# Side-chain substitutions in a minibinder against YoeB

The starting design is a 93-residue helical minibinder, modelled with its second and third helices against YoeB, a putative mRNA interferase from Enterobacterales. Every structure and every effect on binding described here is computed, not measured.

Target sequence: MTPRITPEAQADIDFWKQNDPKVKQKIDTLVRDALEHPFQGLGKPEALKHHKPLWSRRITKEHRLVYYIKDDSLIIVSCRYHYVNL

Starting design: MTVREKFRRQARRFFRAVREHRRLLRLAEEKAGRGRPPTPGLLALFYRAYMYRKLALEYYRRFRRTGSERDYLIFRALAEKYIKMVRRIAAAV

Predicted starting complex, target first:
């Protein structure tokens, strides 16, 4: 499975590289895990039921990794902030 | 210009973007056909826009209670990110 990053998610990643490398490292760990098993594993993966086919994994209390699967690619949409009941 | 005047100006920009966001959602649904989801890429843009809208609205309400310059600055930052996302959606729909 191939990782792909949207321009918006890349801006989030660049923010974490600059401002908190530990968070960046957690994101790398979650992405690696999601490439192996996109719907289970680290970070309490859950489907965003009002935003199918999006999935979410916890980075921290305040931030989520949001992604979807298309054509054998893991497409990363967001890795900064989160919102309950999206 | 006072913090309150700056806030009102930013709020007008923000709520204009909220109206445009709603229009773009309807347009995207119309183009995709009823019963069909938008493309995953467009869905991702709408998700991020909705996320920033709700965060910005939270700080809009908070500034109205507090009058705090800190709450204004947070609202402005989130609202400008939201406005950029709405423009991205407009180009993609």
């Amino acid at each position: 499975m191939t990782p792909r990053i949207t321009p918006e998610a890349q801006a989030d990643i660049d923010f974490w590289k600059q401002n908190d490398p530990k968070v960046k490292q957690k994101i790398d760990t979650l992405v690696r895990d999601a490439l192996e098993h996109p719907f289970q594993g680290l970070g309490k993966p859950e489907a965003l039921k009002h935003h199918k086919p999006l999935w979410s994994r916890r980075i921290t209390k305040e931030h989520r990794l949001v992604y979807y699967i298309k054509d054998d690619s893991l497409i990363i949409v967001s890795c900064r902030y989160h919102y309950v009941n999206l | 210009m006072t913090v309150r005047e700056k806030f009102r100006r930013q709020a007008r920009r923000f709520f204009r973007a909220v109206r445009e966001h709603r229009r773009l959602l309807r347009l995207a649904e119309e183009k995709a056909g009823r019963g069909r989801p938008p493309t995953p890429g467009l869905l991702a843009l709408f998700y991020r826009a909705y996320m920033y809208r709700k965060l910005a609205l939270e700080y809009y309400r908070r500034f109205r209670r507090t009058g705090s310059e800190r709450d204004y600055l947070i609202f402005r930052a989130l609202a400008e990110k939201y406005i950029k996302m709405v423009r991205r959606i407009a180009a993609a729909v």

Helix 2 supplies most of the interface. Its Ala44 rests on target Val77, and its Tyr47 lies among target His51, Leu54, Val66 and Leu86. Binder Arg48 forms a salt bridge with target Asp12 and hydrogen bonds to target Ser78 and the Val77 backbone. Binder Met51, Tyr52 and Leu55 gather around target Tyr81, while Met85 and Arg88 of helix 3 meet target Glu8.

## Gly41→Ala and Ala44→Val

With Gly41→Ala and Ala44→Val, the design is predicted to bind more weakly than the start. Binder Gly41 originally grazes target Tyr68, and Ala44 sits against target Val77. Both substitutions add bulk, which may crowd these strand residues, but the variant has no reliable pose to check.

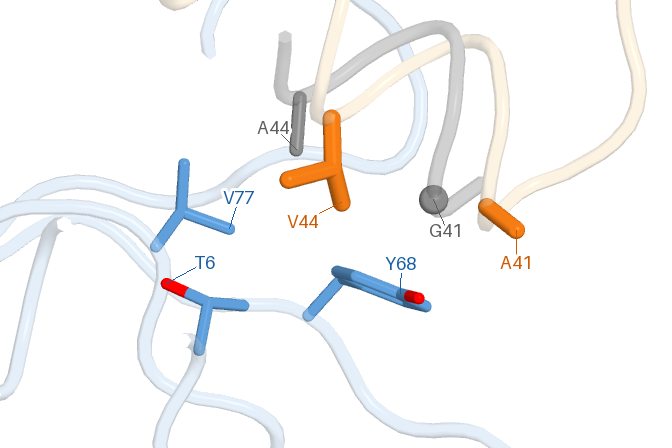
Ala44→Val and Gly41→Ala, with old side chains in gray, new ones in orange, and target Thr6, Tyr68 and Val77 in blue. Only one of the repeated predictions is pictured each time, with dashes for its possible hydrogen bonds; the text follows the consensus of the predictions, so the two can differ.

## Ala44→Val and Arg88→Glu

Pairing Ala44→Val with Arg88→Glu scores far below the start. The second substitution puts an acid where the binder had a salt bridge to target Glu8. Charge repulsion plausibly adds to any crowding from valine, although the model cannot place this variant with confidence.

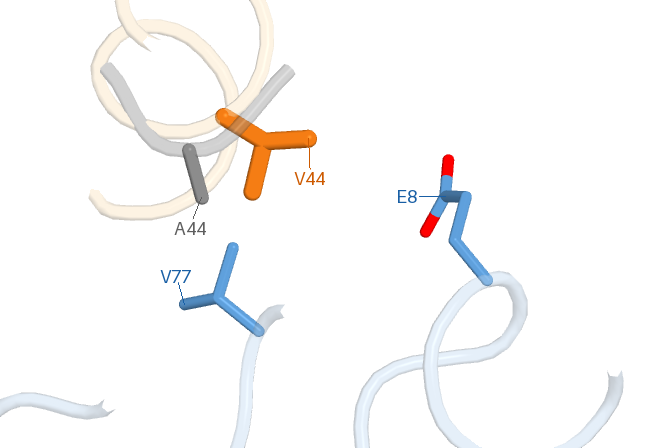
Ala44→Val with target Glu8 and Val77.

## Gly41→Glu and Ala44→Val

Predicted affinity decreases with Gly41→Glu and Ala44→Val, and no dependable pose emerges. Valine is common to all the variants so far, suggesting that its branched side chain fits poorly against target Val77, but it is not tested alone.

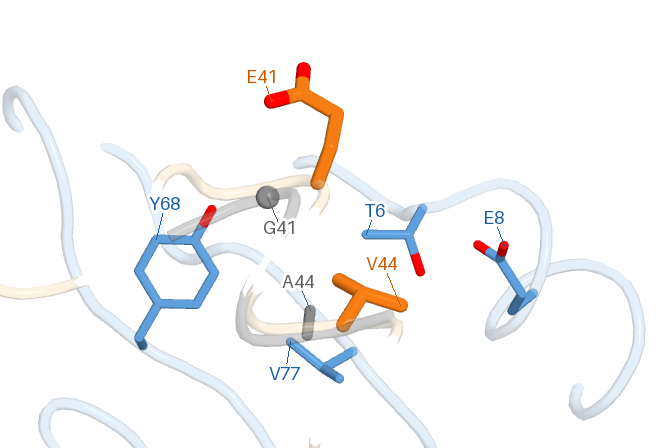
Ala44→Val and Gly41→Glu with target Thr6, Glu8, Tyr68 and Val77.

## Arg48→Ala, Leu55→Val and Glu58→Val

Together, Arg48→Ala, Leu55→Val and Glu58→Val are predicted to impair binding severely. Alanine cannot reproduce arginine's bonds to target Asp12, Val77 and Ser78, and valine at 55 has less reach toward target Tyr81. Binder Glu58 has no lasting contact to lose. The pose is uncertain, and the costs cannot be separated.

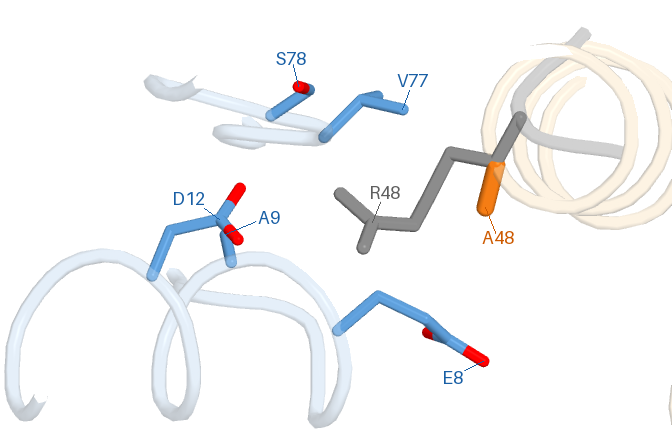
Arg48→Ala with target Glu8, Asp12, Val77 and Ser78.

## Met85→Arg

The Met85→Arg variant is less likely to bind than the start, by the model. Methionine lies against target Glu8, so arginine might seem a natural partner, yet the complex is not confidently placed. One possibility is that another positive charge sits badly between binder Lys81 and Arg88.

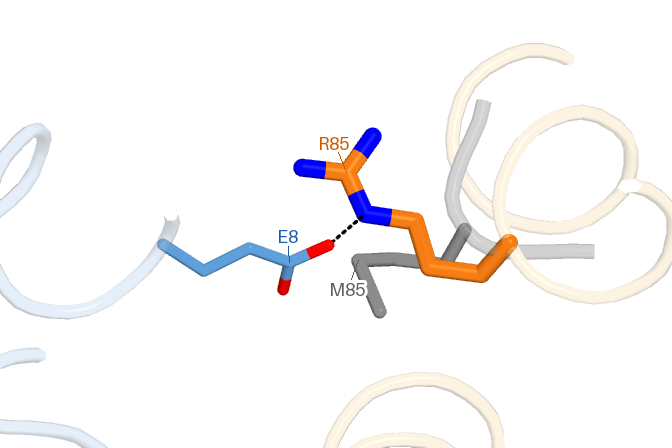
Met85→Arg with target Glu8.

## Tyr47→Trp, Arg48→Phe and Arg88→Glu

Combining Tyr47→Trp, Arg48→Phe and Arg88→Glu sharply decreases predicted affinity. Tryptophan may be too large for the site by target His51 and Val66, phenylalanine lacks arginine's polar group, and Glu88 cannot pair with target Glu8. Without a trustworthy pose, any of these could be responsible. The start remains the current lead.

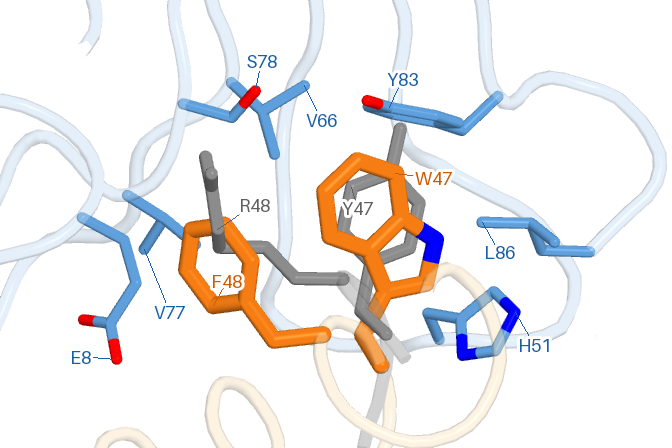
Tyr47→Trp and Arg48→Phe with target residues including Glu8, His51, Val66 and Val77.

## Leu78→Arg

With Leu78→Arg, the design is predicted to bind much more tightly and becomes the current lead. Leucine at this helix 3 position makes no persistent contact, and arginine only brushes target Tyr81. Elsewhere, binder Arg48 gains packing against target Ser78, while binder Leu43 leaves target Leu54. These small shifts do not explain so large a gain.

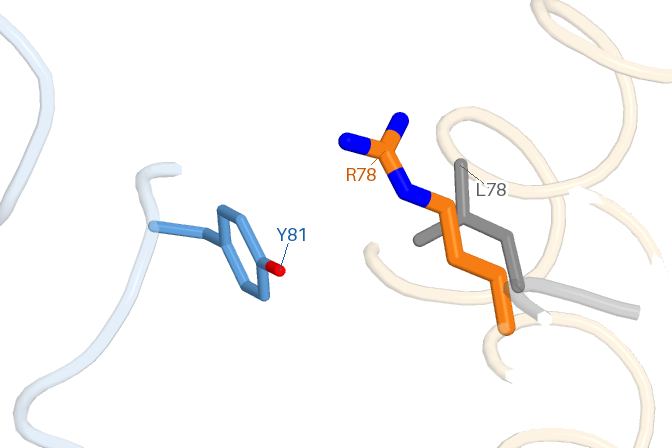
Leu78→Arg with target Tyr81.

## Met51→Lys

Met51→Lys scores far below the current lead. Methionine nestles against target Tyr81, His82 and Tyr83, whereas the lysine variant finds no convincing pose. The side chains are similar in length, so the likely penalty is burying a charge among aromatic rings.

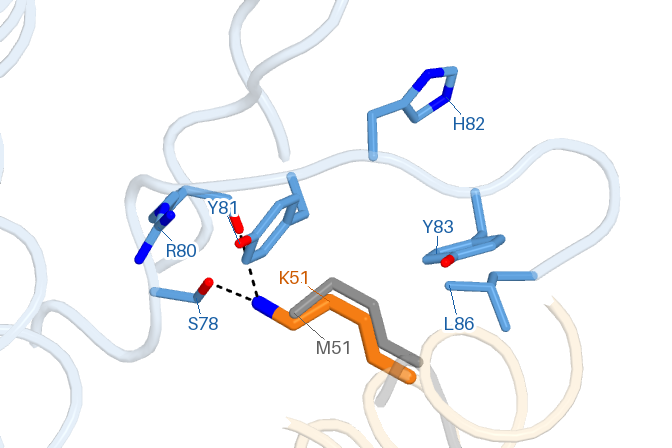
Met51→Lys with target residues including Tyr81, His82 and Tyr83.

## Arg48→Tyr

Arg48→Tyr is predicted to impair binding. Tyrosine still lies against target Glu8 and Ser78, but the salt bridge to target Asp12 becomes a hydrogen bond, and the hydrogen bonds to Val77 and Ser78 disappear. Binder Tyr50 also loses target Tyr83. A rigid ring may suit this site less well than a flexible chain.

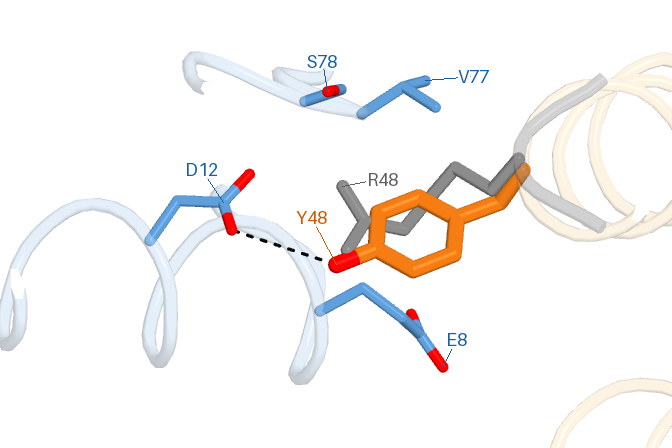
Arg48→Tyr with target Glu8, Asp12, Val77 and Ser78.

## Gly41→Glu and Leu43→Ile

Predicted affinity increases with Gly41→Glu and Leu43→Ile, and both join the current lead. Where glycine merely skimmed target Tyr68, glutamate forms a salt bridge with target Lys70. Isoleucine settles against target His51 and Leu54, replacing leucine's glancing contact with Lys52 and Pro53. Either could supply the gain, and the tolerance of Glu41 here further implicates its earlier companion, Val44.

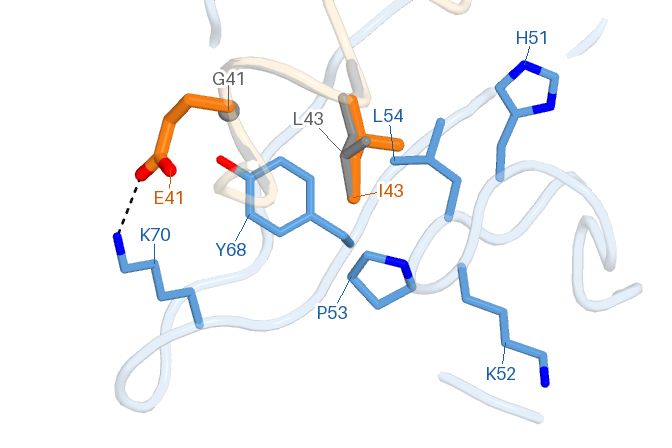
Leu43→Ile and Gly41→Glu with target residues including His51, Leu54, Tyr68 and Lys70.

## Tyr50→Asp, Arg78→Leu and Met85→Val

The variant carrying Tyr50→Asp, Arg78→Leu and Met85→Val scores above the current lead and replaces it. Binder position 50 trades packing against target Tyr83 for a hydrogen bond to target His51. The restored Leu78 now rests on target Tyr81, while the shorter Val85 loses target Glu8.

Binder Met51 and Lys54 also gain contact with target Leu86, and binder Leu55 with target Tyr83. Closer seating against the target's C-terminal loop may explain the result, though no single substitution can be credited.

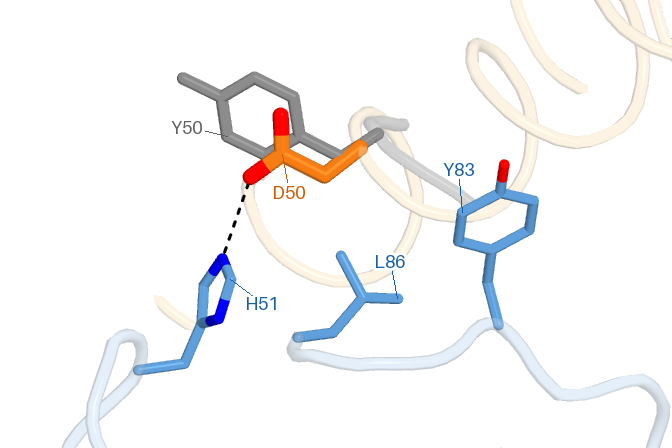
Tyr50→Asp with target His51, Tyr83 and Leu86.

## Arg48→Lys, Tyr52→Ile and Lys81→Met

After Arg48→Lys, Tyr52→Ile and Lys81→Met, the design is predicted to bind far more weakly. The local contacts do not show why: binder Lys48 forms salt bridges with target Glu8 and Asp12, Ile52 and Met81 both keep target Tyr81, and Met81 removes a like charge near target Arg80. The cost may lie farther off, where binder Glu41 loses its bridge to target Lys70 and binder Tyr47 loses target Leu54.

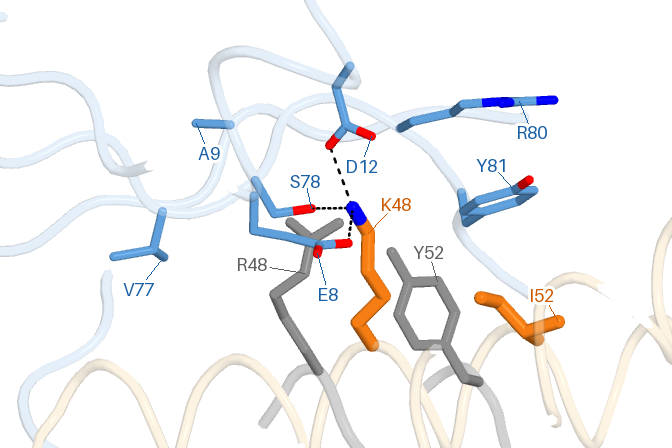
Arg48→Lys and Tyr52→Ile with target residues including Glu8, Asp12, Ser78 and Tyr81.

## Arg48→Leu

Arg48→Leu is predicted to improve binding and is carried forward. Leucine gives up arginine's salt bridge and hydrogen bonds, lying instead against target Val77 as well as Glu8. Binder Val85 now reaches target Glu8, and binder Arg88 reaches target Pro7. Arginine's bonds may scarcely repay the cost of removing water from its charge, leaving a well-fitting nonpolar side chain ahead.

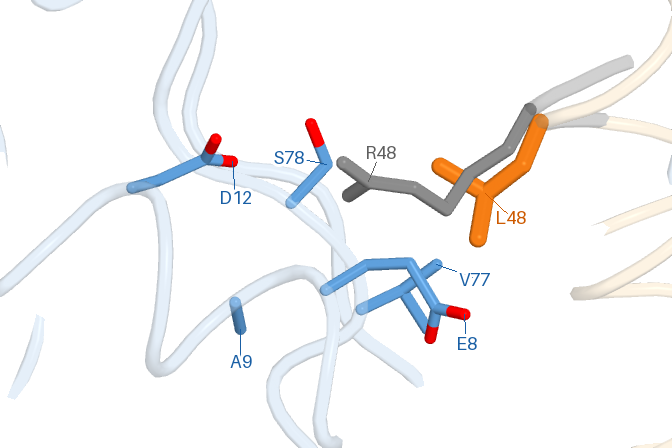
Arg48→Leu with target Glu8, Asp12, Val77 and Ser78.

## Ala44→Arg, Phe46→Tyr and Leu48→Ile

By the model, a variant with Ala44→Arg, Phe46→Tyr and Leu48→Ile is much less likely to bind. In the current lead, Ala44 and Leu48 both press on target Val77, while Phe46 has no stable contact. Arginine probably overfills alanine's space, and isoleucine's branching could contribute, but the pose is too uncertain to tell.

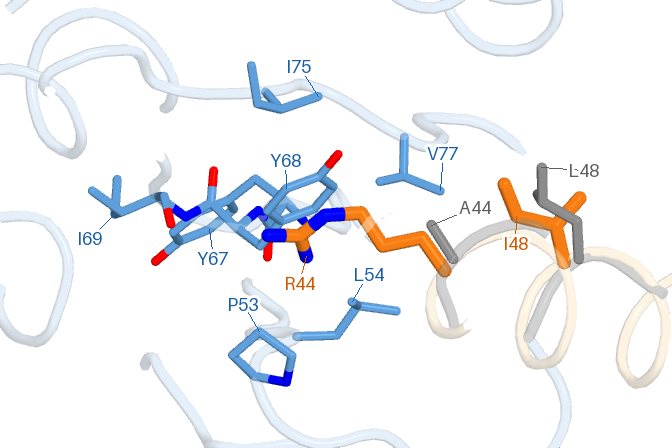
Ala44→Arg and Leu48→Ile, laid onto the earlier design's pose, with target residues including Leu54, Tyr68 and Val77.

## Glu41→Asp and Leu48→Phe

Predicted affinity decreases steeply with Glu41→Asp and Leu48→Phe. The shorter acid hydrogen bonds to target Tyr68 and loses the bridge to target Lys70. Phenylalanine adds contact with target Ser78, but binder Leu78 and Lys81 lose target Tyr81, and binder Val85 loses target Glu8. The larger ring may be holding helix 3 away.

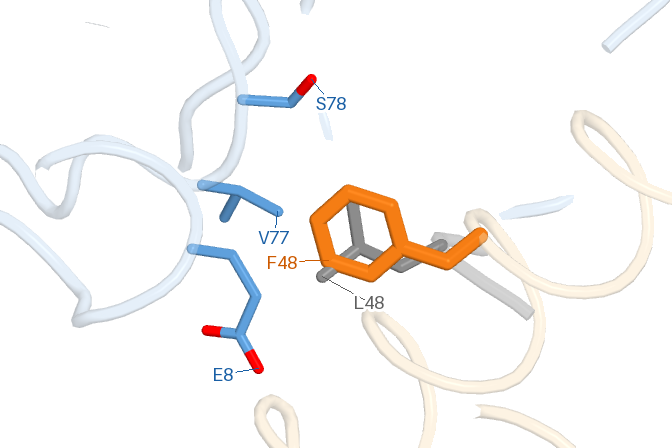
Leu48→Phe with target Glu8, Val77 and Ser78.

## Tyr52→Gln

Tyr52→Gln scores far below the current lead. Glutamine fails to keep tyrosine's contact with target Tyr81. Binder Leu78 and Lys81 also lose that ring, and binder Lys54 loses target Leu86, suggesting that the aromatic side chain supports the surrounding packing.

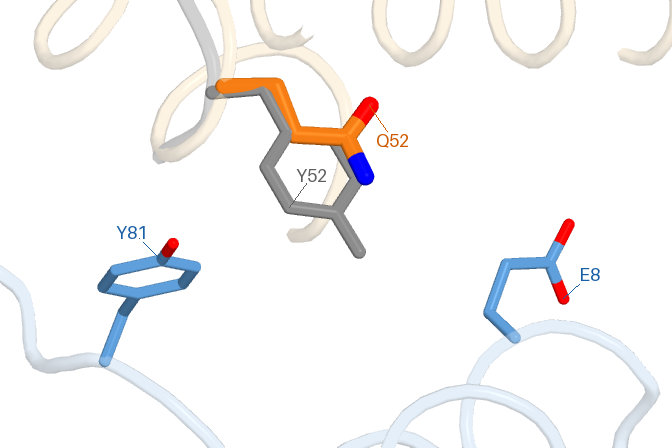
Tyr52→Gln with target Glu8 and Tyr81.

## The best design and what YoeB favors

The best design is the lead produced by Arg48→Leu, predicted to bind far more tightly than the start through a confidently modelled interface. It carries Gly41→Glu, Leu43→Ile, Arg48→Leu, Tyr50→Asp and Met85→Val, with position 78 back to leucine.

Final design: MTVREKFRRQARRFFRAVREHRRLLRLAEEKAGRGRPPTPELIALFYLADMYRKLALEYYRRFRRTGSERDYLIFRALAEKYIKVVRRIAAAV

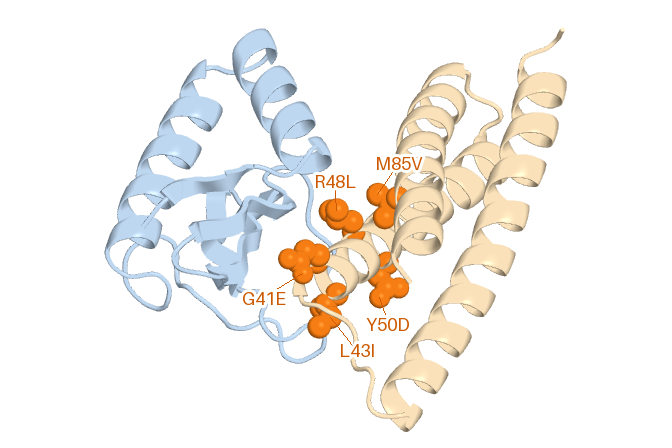
The final complex, with the target in pale blue, the binder in pale orange, and side chains that differ from the start as orange spheres.

The predictions favor a largely nonpolar face on helix 2: a small Ala44 and an aliphatic Leu48 against target Val77, with Tyr47 among target His51, Leu54 and Val66. Binder Met51, Tyr52, Leu55 and Leu78 surround target Tyr81. Single substitutions give the clearest support for leucine at 48, methionine at 51 and tyrosine at 52.

Charged partners are favored around this core, with binder Glu41 meeting target Lys70 and binder Arg88 meeting target Glu8. Evidence for these pairs, and for binder Ile43, Asp50 and Val85, comes from combined substitutions, and Asp50 keeps no steady contact in the final model.

The predictions argue against tyrosine at binder position 48, lysine at 51, glutamine at 52 and arginine at 85. With less certainty, because other substitutions came along, they also disfavor extra bulk at 44 or 47, phenylalanine at 48, a shorter acid at 41 and a reversed charge at 88.